# Mutations at the interface of a nanobody with ThiS

The target was the sulfur carrier protein ThiS from Vibrio caribbeanicus.

Target sequence: MTLEKHLSSRVSERVDNNTVNILLNGESRQVHQNSSLYTLVKQEKLIDRGVVIAINNQIIPHHQWEQKLMVEGDNISIFQAIAGG

Starting nanobody sequence: QVQLQESGGGLVQAGGSLRLSCAASGTTVSISINGWYRQAPGKEREFVAAIFEDGSTNYADSVKGRFTISRDNAKNTVYLQMNSLKPEDTAVYYCAVVGPDSSTGILQMYWGQGTQVTVSS

A model of the two together, with the target as the first chain:
Amino acid sequence: MTLEKHLSSRVSERVDNNTVNILLNGESRQVHQNSSLYTLVKQEKLIDRGVVIAINNQIIPHHQWEQKLMVEGDNISIFQAIAGG
Amino acid sequence: QVQLQESGGGLVQAGGSLRLSCAASGTTVSISINGWYRQAPGKEREFVAAIFEDGSTNYADSVKGRFTISRDNAKNTVYLQMNSLKPEDTAVYYCAVVGPDSSTGILQMYWGQGTQVTVSS
Repeated sequence: MTLEKHLSSRVSERVDNNTVNILLNGESRQVHQNSSLYTLVKQEKLIDRGVVIAINNQIIPHHQWEQKLMVEGDNISIFQAIAGG
Repeated sequence: QVQLQESGGGLVQAGGSLRLSCAASGTTVSISINGWYRQAPGKEREFVAAIFEDGSTNYADSVKGRFTISRDNAKNTVYLQMNSLKPEDTAVYYCAVVGPDSSTGILQMYWGQGTQVTVSS
């Protein structure tokens, strides 16, 4: 018990309430509950870069980004036309 | 193996029109995102237009009202109708598809070899 606490302290870090867990290009990410895809794209500095976004293998058209809320367990992929944008 | 072949590029006078085609094999255009991108000399590749599985479209601001993306599912082909062409539209145009890799099932972006569009004044 004590040894596991030492080894997993970084793994057990949690962001408090009002967040959901998503995958972004295969890496875990926490986002605020009720955050839209537009908010994510803005945080990633990808606004106006012509990126394509899929949630759970379903591509989400650009005009839906402001209304599309991320939910717990969403698997999100961002496809960029140019490296680093 | 996904393969994309662009056609329809060439030299055209400003104000003219061209229709680009992208014939796809190894994927089905009706269930993939299909898009057009372009790269002018000395510039980064930029987004032009996309058509989604649900039939909705997205356009770069610089081409809205002039360009129309469409698809023909029976021919597994995506089109870009380019009207009112300007010299600043001069670029290599690339067809792209986001679709699942046949061996992994993971969505990936596939590219054609490009077709040159040159708009003279």

All structures were computed rather than measured, as was every judgement of whether a mutation strengthened binding, weakened it or left it unchanged.

## CDR3 and the surface around target N57

The first mutant carried I106->E in the nanobody's CDR3 (residues are numbered sequentially along each chain). The isoleucine had no consistent contact with the target. The mutant ranked about level with the starting design, which remained the running best. The glutamate only grazed target N57, so the position probably lay too near the edge of the interface for the new charge to matter in this design.

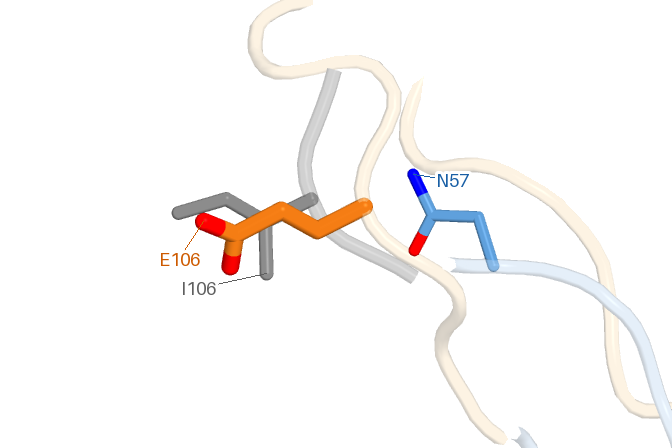
I106->E beside target N57, with the old side chain in gray, the new one in orange and target residues in blue. Throughout, dashed lines are the polar contacts of just the one model drawn; the text goes by what most predictions agree on, which may be fewer bonds.

Next, L107->F replaced the neighbouring CDR3 leucine, which rested against target N57 and F79. This mutant ranked lower, and leucine was retained. The nanobody could not be placed reliably on the target, leaving no trustworthy contacts to explain the result. A rigid ring may have fitted this design less easily than the smaller leucine.

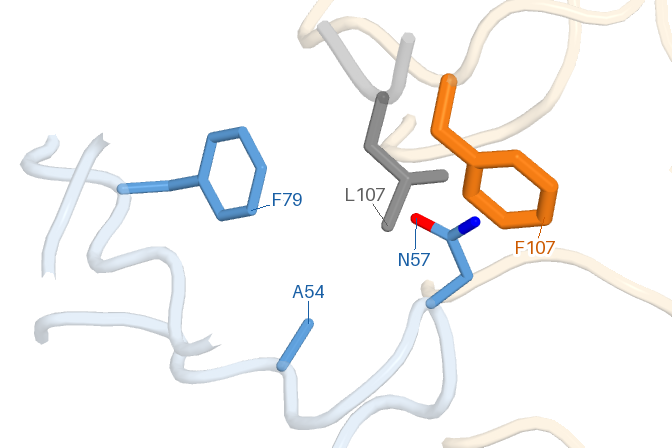
L107->F, overlaid on the earlier design's pose, with target A54, N57 and F79.

P100->L exchanged a CDR3 proline that made no lasting contact with ThiS. It ranked below the running best and was discarded. Again the modelled arrangement of the complex was uncertain. Because proline restricts the backbone, it may have helped to shape the loop without itself touching the target.

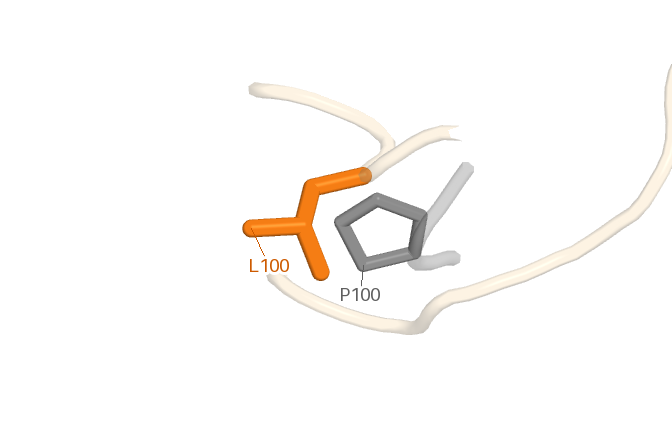
P100->L, overlaid on the earlier design's pose, with no target residue near enough to draw.

## CDR1 against target V52 and I59

In CDR1, S32->D altered a serine that had no stable partner on the target. The mutant ranked higher and became the running best. The aspartate lay against target I59, suggesting that its slightly longer side chain reached a surface that serine had missed. No salt bridge appeared, so any contribution from the charge remained unexplained.

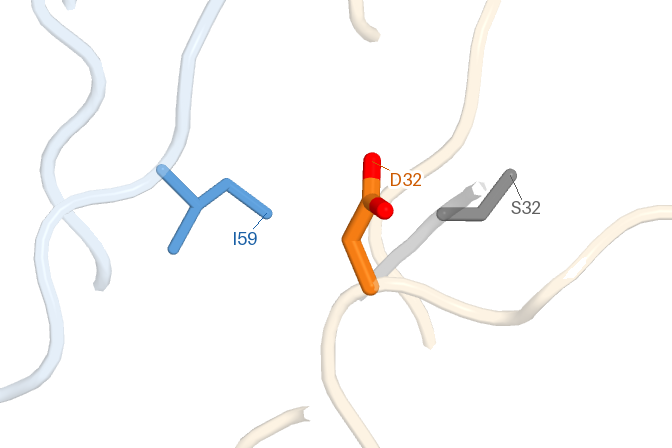
S32->D with target I59.

I33->V removed a methylene group from the adjacent CDR1 residue, which in the running best packed against target V52. The resulting design ranked higher, and the mutation was carried forward with D32. Valine still met target V52. The contacts did not explain the gain, although a smaller β-branched side chain may have settled more comfortably against this hydrophobic patch.

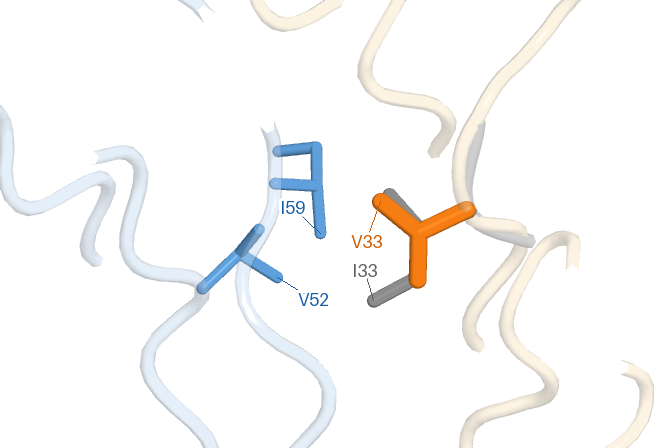
I33->V with target V52 and I59.

## CDR2 and CDR1 along target I59 to H63

N58->D converted an amide to a carboxylate in CDR2, where the asparagine leaned on target H62. This mutant ranked far lower and was not kept. Although the aspartate formed a hydrogen bond to H62, binder F52 lost its contact with that histidine, binder D54 left target P61, and binder S56 lost its hydrogen bond to target H63. The new bond apparently came at the expense of the wider fit of CDR2.

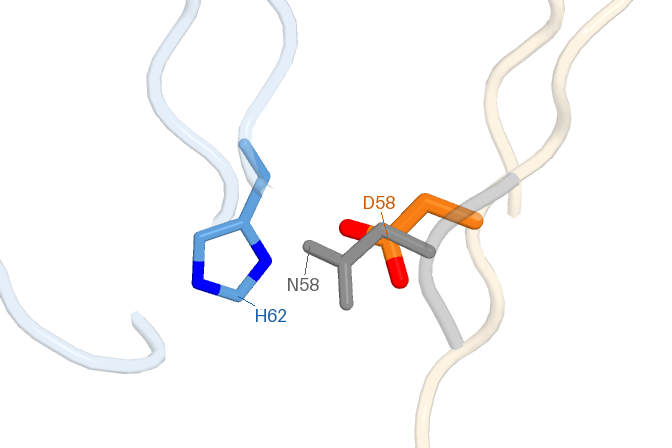
N58->D with target H62.

Back in CDR1, D32->I put a hydrophobic side chain in place of the aspartate touching target I59. It ranked far below the running best, so aspartate stayed. Isoleucine also touched I59, and contact alone therefore could not account for the difference. The position may have been partly exposed to solvent, where a carboxylate would be better accommodated than a hydrocarbon.

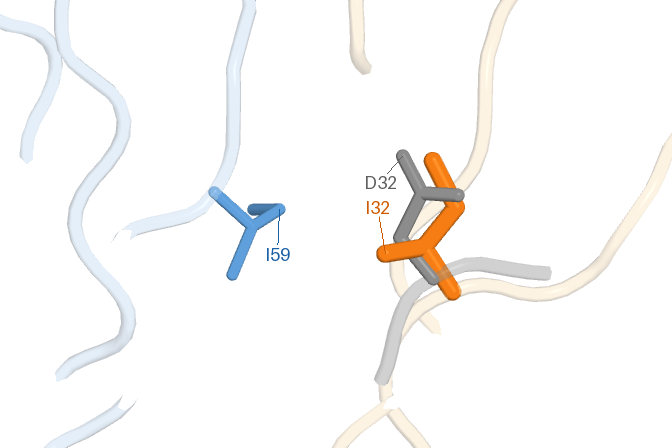
D32->I with target I59.

D32->M replaced the same aspartate, still against target I59, with a longer and more flexible residue. The mutant ranked lower and was set aside. Methionine made no persistent contact with the target. Taken with serine and isoleucine, this suggested that binder position 32 favored a compact, charged side chain able to reach I59, despite the hydrophobic character of that partner.

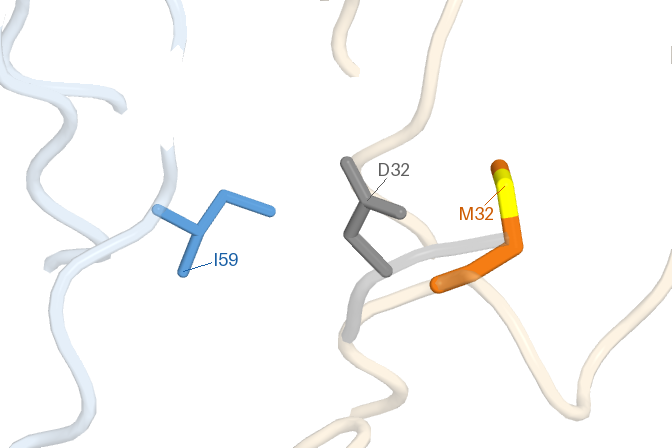
D32->M with target I59.

## CDR3 over target F79

L107->F was then made in the design containing D32 and V33. Here the leucine packed against target N57, I59 and F79 and had a backbone hydrogen bond with N57. The mutant ranked far lower, leaving the running best unchanged. Phenylalanine touched the same residues but lacked the hydrogen bond. Binder G105 also lost its backbone bond to N57, and binder D54 came away from target P61. In this background, the ring probably displaced the CDR3 backbone.

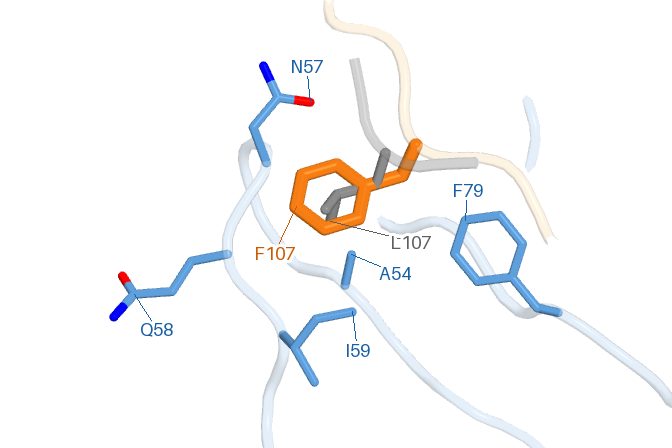
L107->F with target A54, N57, Q58, I59 and F79.

Further along CDR3, M109->Y substituted an aromatic residue for the methionine lying on target F79. It ranked lower, and methionine was retained. Tyrosine still met F79, and binder framework residues R45 and F47 gained contacts with target A83 and R49, respectively. However, the backbone hydrogen bond between binder L107 and target N57 disappeared, suggesting that the bulkier residue had altered the seating of CDR3 at a cost the added packing did not repay.

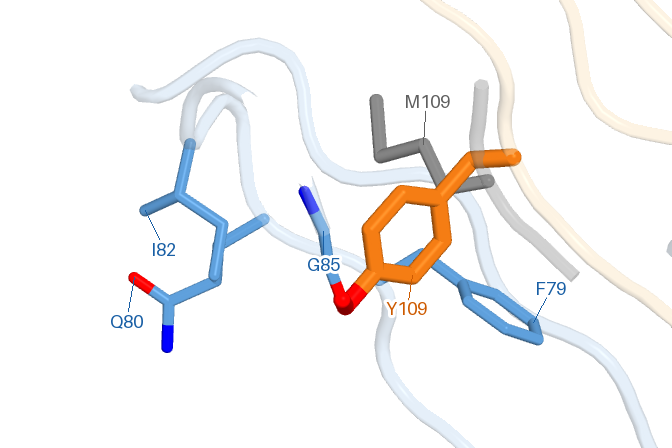
M109->Y with target F79, Q80, I82 and G85.

## The surface from target V52 to H62

F52->Y added a hydroxyl group to the CDR2 ring that covered target I59, P61 and H62. This design ranked higher and took over as the running best. Tyrosine covered the same residues and showed no new hydrogen bond, so the reason was not evident from its contacts. Its polar tip may have suited the boundary between hydrophobic surface and solvent while the ring preserved the packing.

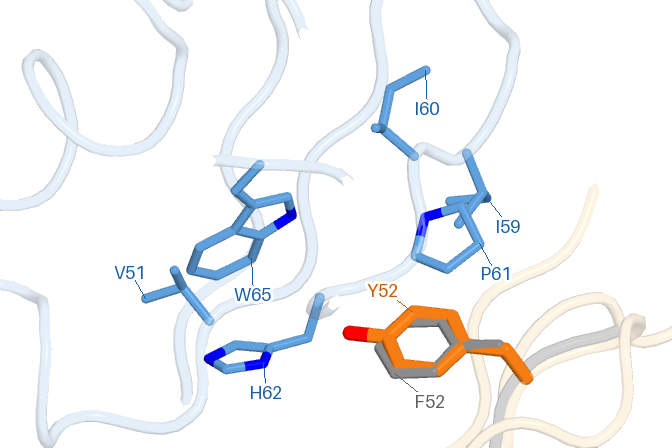
F52->Y with target V51, I59, I60, P61, H62 and W65.

At the base of CDR3, V98->I enlarged a valine in contact with target V52 and F79. The ranking was essentially unchanged, and valine was kept. Isoleucine had the same partners, which implied that this hydrophobic site had room for an extra carbon but gained little from it.

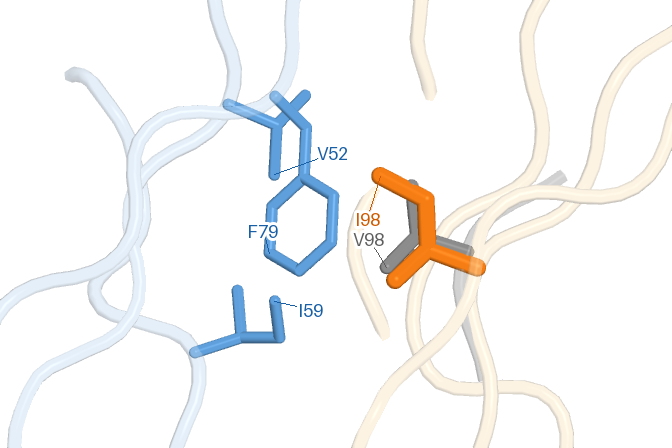
V98->I with target V52, I59 and F79.

Y52->R exchanged the CDR2 tyrosine on target I59, P61 and H62 for a flexible, positively charged residue. The mutant ranked far lower and was dropped. The nanobody adopted a different pose, in which the arginine formed a salt bridge with target E66. An aromatic face at binder position 52 thus seemed to help anchor the original arrangement, and an ion pair elsewhere did not compensate for its loss.

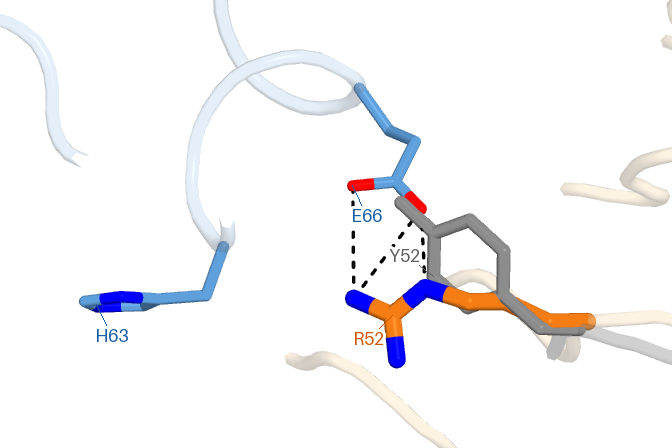
Y52->R, with the earlier binder overlaid on the new pose, beside target H63 and E66.

## The CDR3 loop beside target N57

L107->F was introduced again, now with Y52 present in the binder. As before, leucine contacted target N57, I59 and F79 and shared a backbone hydrogen bond with N57. This time the mutant ranked about the same as the running best, and it was not adopted. Phenylalanine preserved the packing, but neither it nor binder G105 kept a backbone bond to N57. Since those losses had earlier accompanied a large fall, they could not by themselves determine the outcome; the cost of the ring appeared to depend on the rest of the binder.

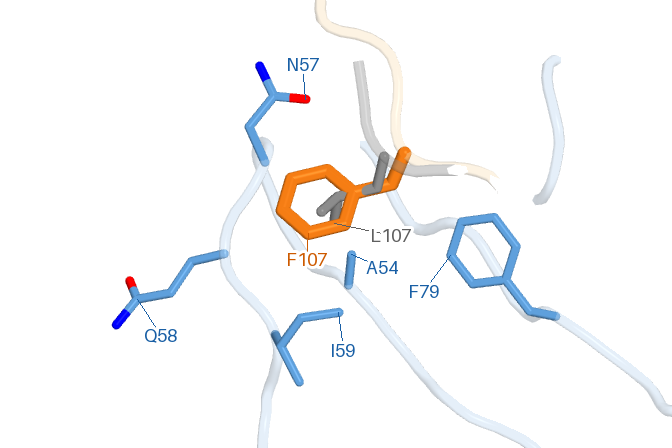
L107->F with target A54, N57, Q58, I59 and F79.

I106->E was likewise repeated, in a binder that now contained D32, V33 and Y52 and whose I106 just brushed target N57. The mutant ranked higher and became the running best. Glutamate made equally slight contact with N57, while binder V33 lost a contact with target I59, so the interface offered no clear explanation. A charged residue may have suited this apparently exposed position, although the benefit had been absent in the starting design.

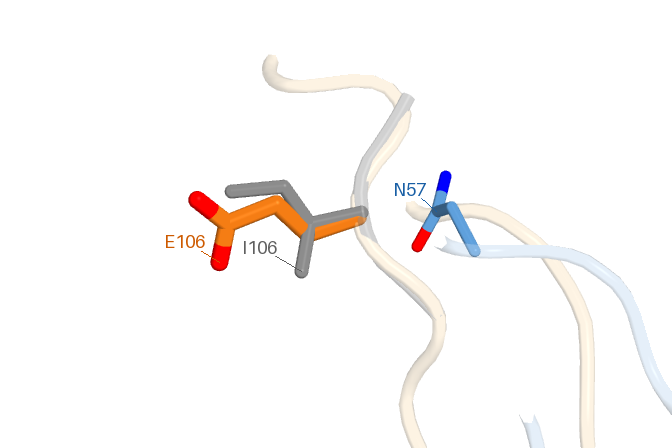
I106->E with target N57.

## Loop contacts at target N57 and P61 to H63

In CDR2, N58->M replaced the asparagine against target H62 with a longer, nonpolar side chain. It ranked lower, and asparagine remained. Methionine maintained the H62 contact, while binder E44 and R45 picked up contacts with target A83 and A81, respectively. These changes did not account for the decline. Considered alongside the aspartate mutant, the result suggested a preference for a small, neutral, polar residue beside the histidine.

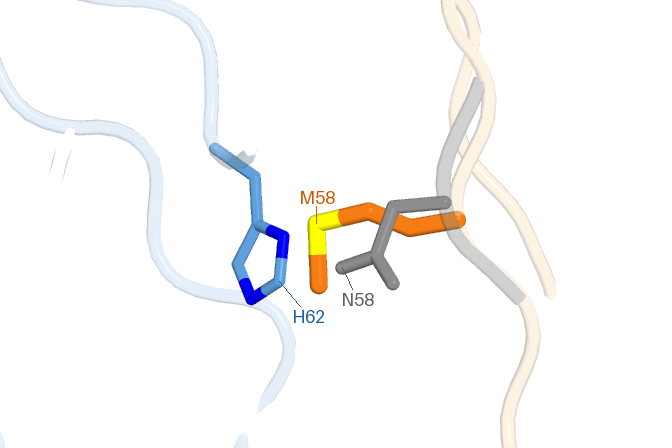
N58->M with target H62.

G105->R added a long, charged side chain to a CDR3 glycine linked to target N57 by a backbone hydrogen bond. The mutant ranked roughly equal to the running best, which kept its glycine. The bond survived with arginine, presumably because it did not depend on the binder's side chain and the added bulk could point into solvent.

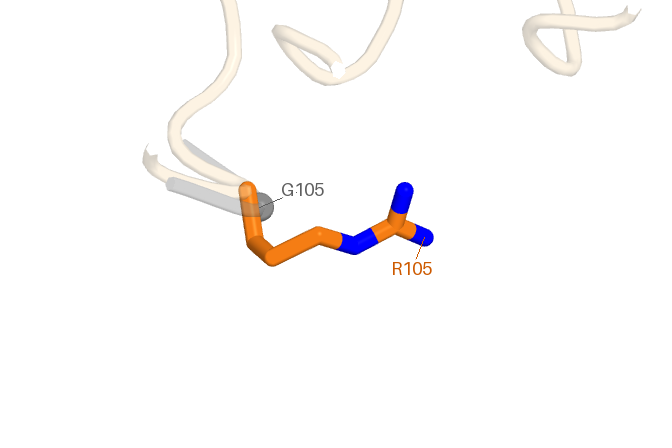
G105->R, with no target residue drawn.

D54->N removed the charge from a CDR2 aspartate that rested on target P61 and hydrogen-bonded to target H63. This design ranked lower and was not carried forward. Asparagine only skimmed target P61, H63 and Q64, although binder V33 regained its contact with target I59. The carboxylate was probably the better hydrogen-bond acceptor for the histidine and may have held this part of CDR2 close to the helix.

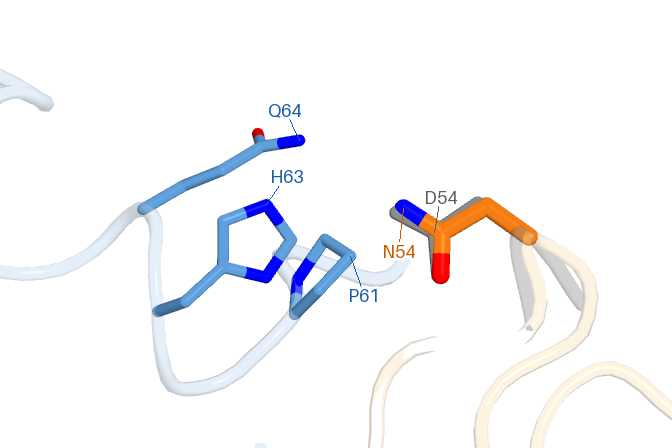
D54->N with target P61, H63 and Q64.

L107->G removed the side chain of the CDR3 leucine that lay across target N57, I59 and F79 and had a backbone hydrogen bond with N57. The mutant ranked far lower, and leucine was retained. Glycine held no regular contact with the target, the pose shifted, and binder D54 lost its hydrogen bond to target H63. Hydrophobic bulk here evidently helped to position the modelled nanobody, with effects reaching as far as CDR2.

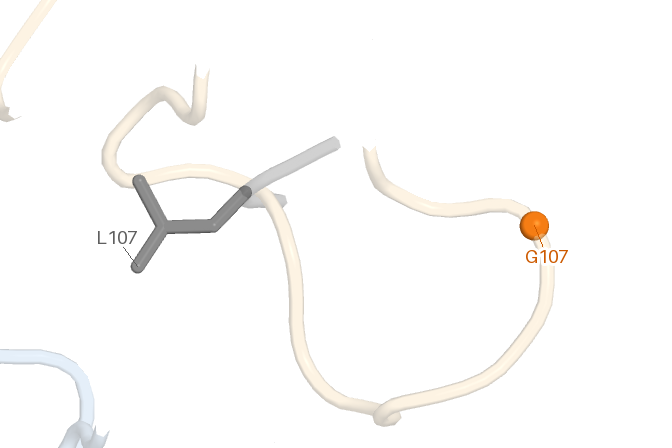
L107->G, with the earlier binder overlaid on the new pose and no target residue near enough to draw.

## The interface as a whole

The best design overall combined S32->D, I33->V, F52->Y and I106->E. It ranked far higher than the starting nanobody, and its interface was predicted with confidence.

Final nanobody sequence: QVQLQESGGGLVQAGGSLRLSCAASGTTVSIDVNGWYRQAPGKEREFVAAIYEDGSTNYADSVKGRFTISRDNAKNTVYLQMNSLKPEDTAVYYCAVVGPDSSTGELQMYWGQGTQVTVSS

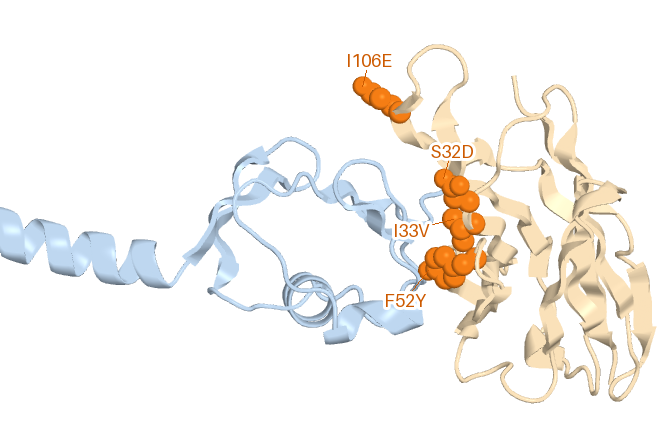
The final complex, with the target in pale blue, the binder in pale orange and the side chains that differ from the start as orange spheres.

The predictions favored a binder that covered the hydrophobic patch of target V52, I59 and F79 with moderately sized, nonaromatic side chains: valine at binder position 33, valine or isoleucine at 98, leucine at 107 and methionine at 109. Backbone hydrogen bonds linked binder G105 and L107 to target N57. The framework, which was never mutated, extended the interface: binder Y37 hydrogen-bonded to the backbone of target G50, binder E44 formed a salt bridge with target R49, and binder Y37, R45, F47 and W111 lay against the target loops containing G50 and A81.

Along target P61 to H63, the preferred binder residues were an aromatic at 52, with tyrosine ahead of phenylalanine, an aspartate at 54 and a neutral asparagine at 58. Acidic residues were also favored at binder position 32 and, once the other mutations were present, at 106, although neither had a charged partner.

The predictions argued against stripping the side chain from binder position 107, placing arginine at 52 or tyrosine at 109, making 32 hydrophobic, neutralizing 54, putting aspartate or methionine at 58, or replacing the proline at 100 with leucine. Phenylalanine at 107 was at best tolerated. Added contacts did not reliably improve predicted binding, particularly when existing loop contacts were lost, and the same mutation could rank differently as the rest of the binder changed.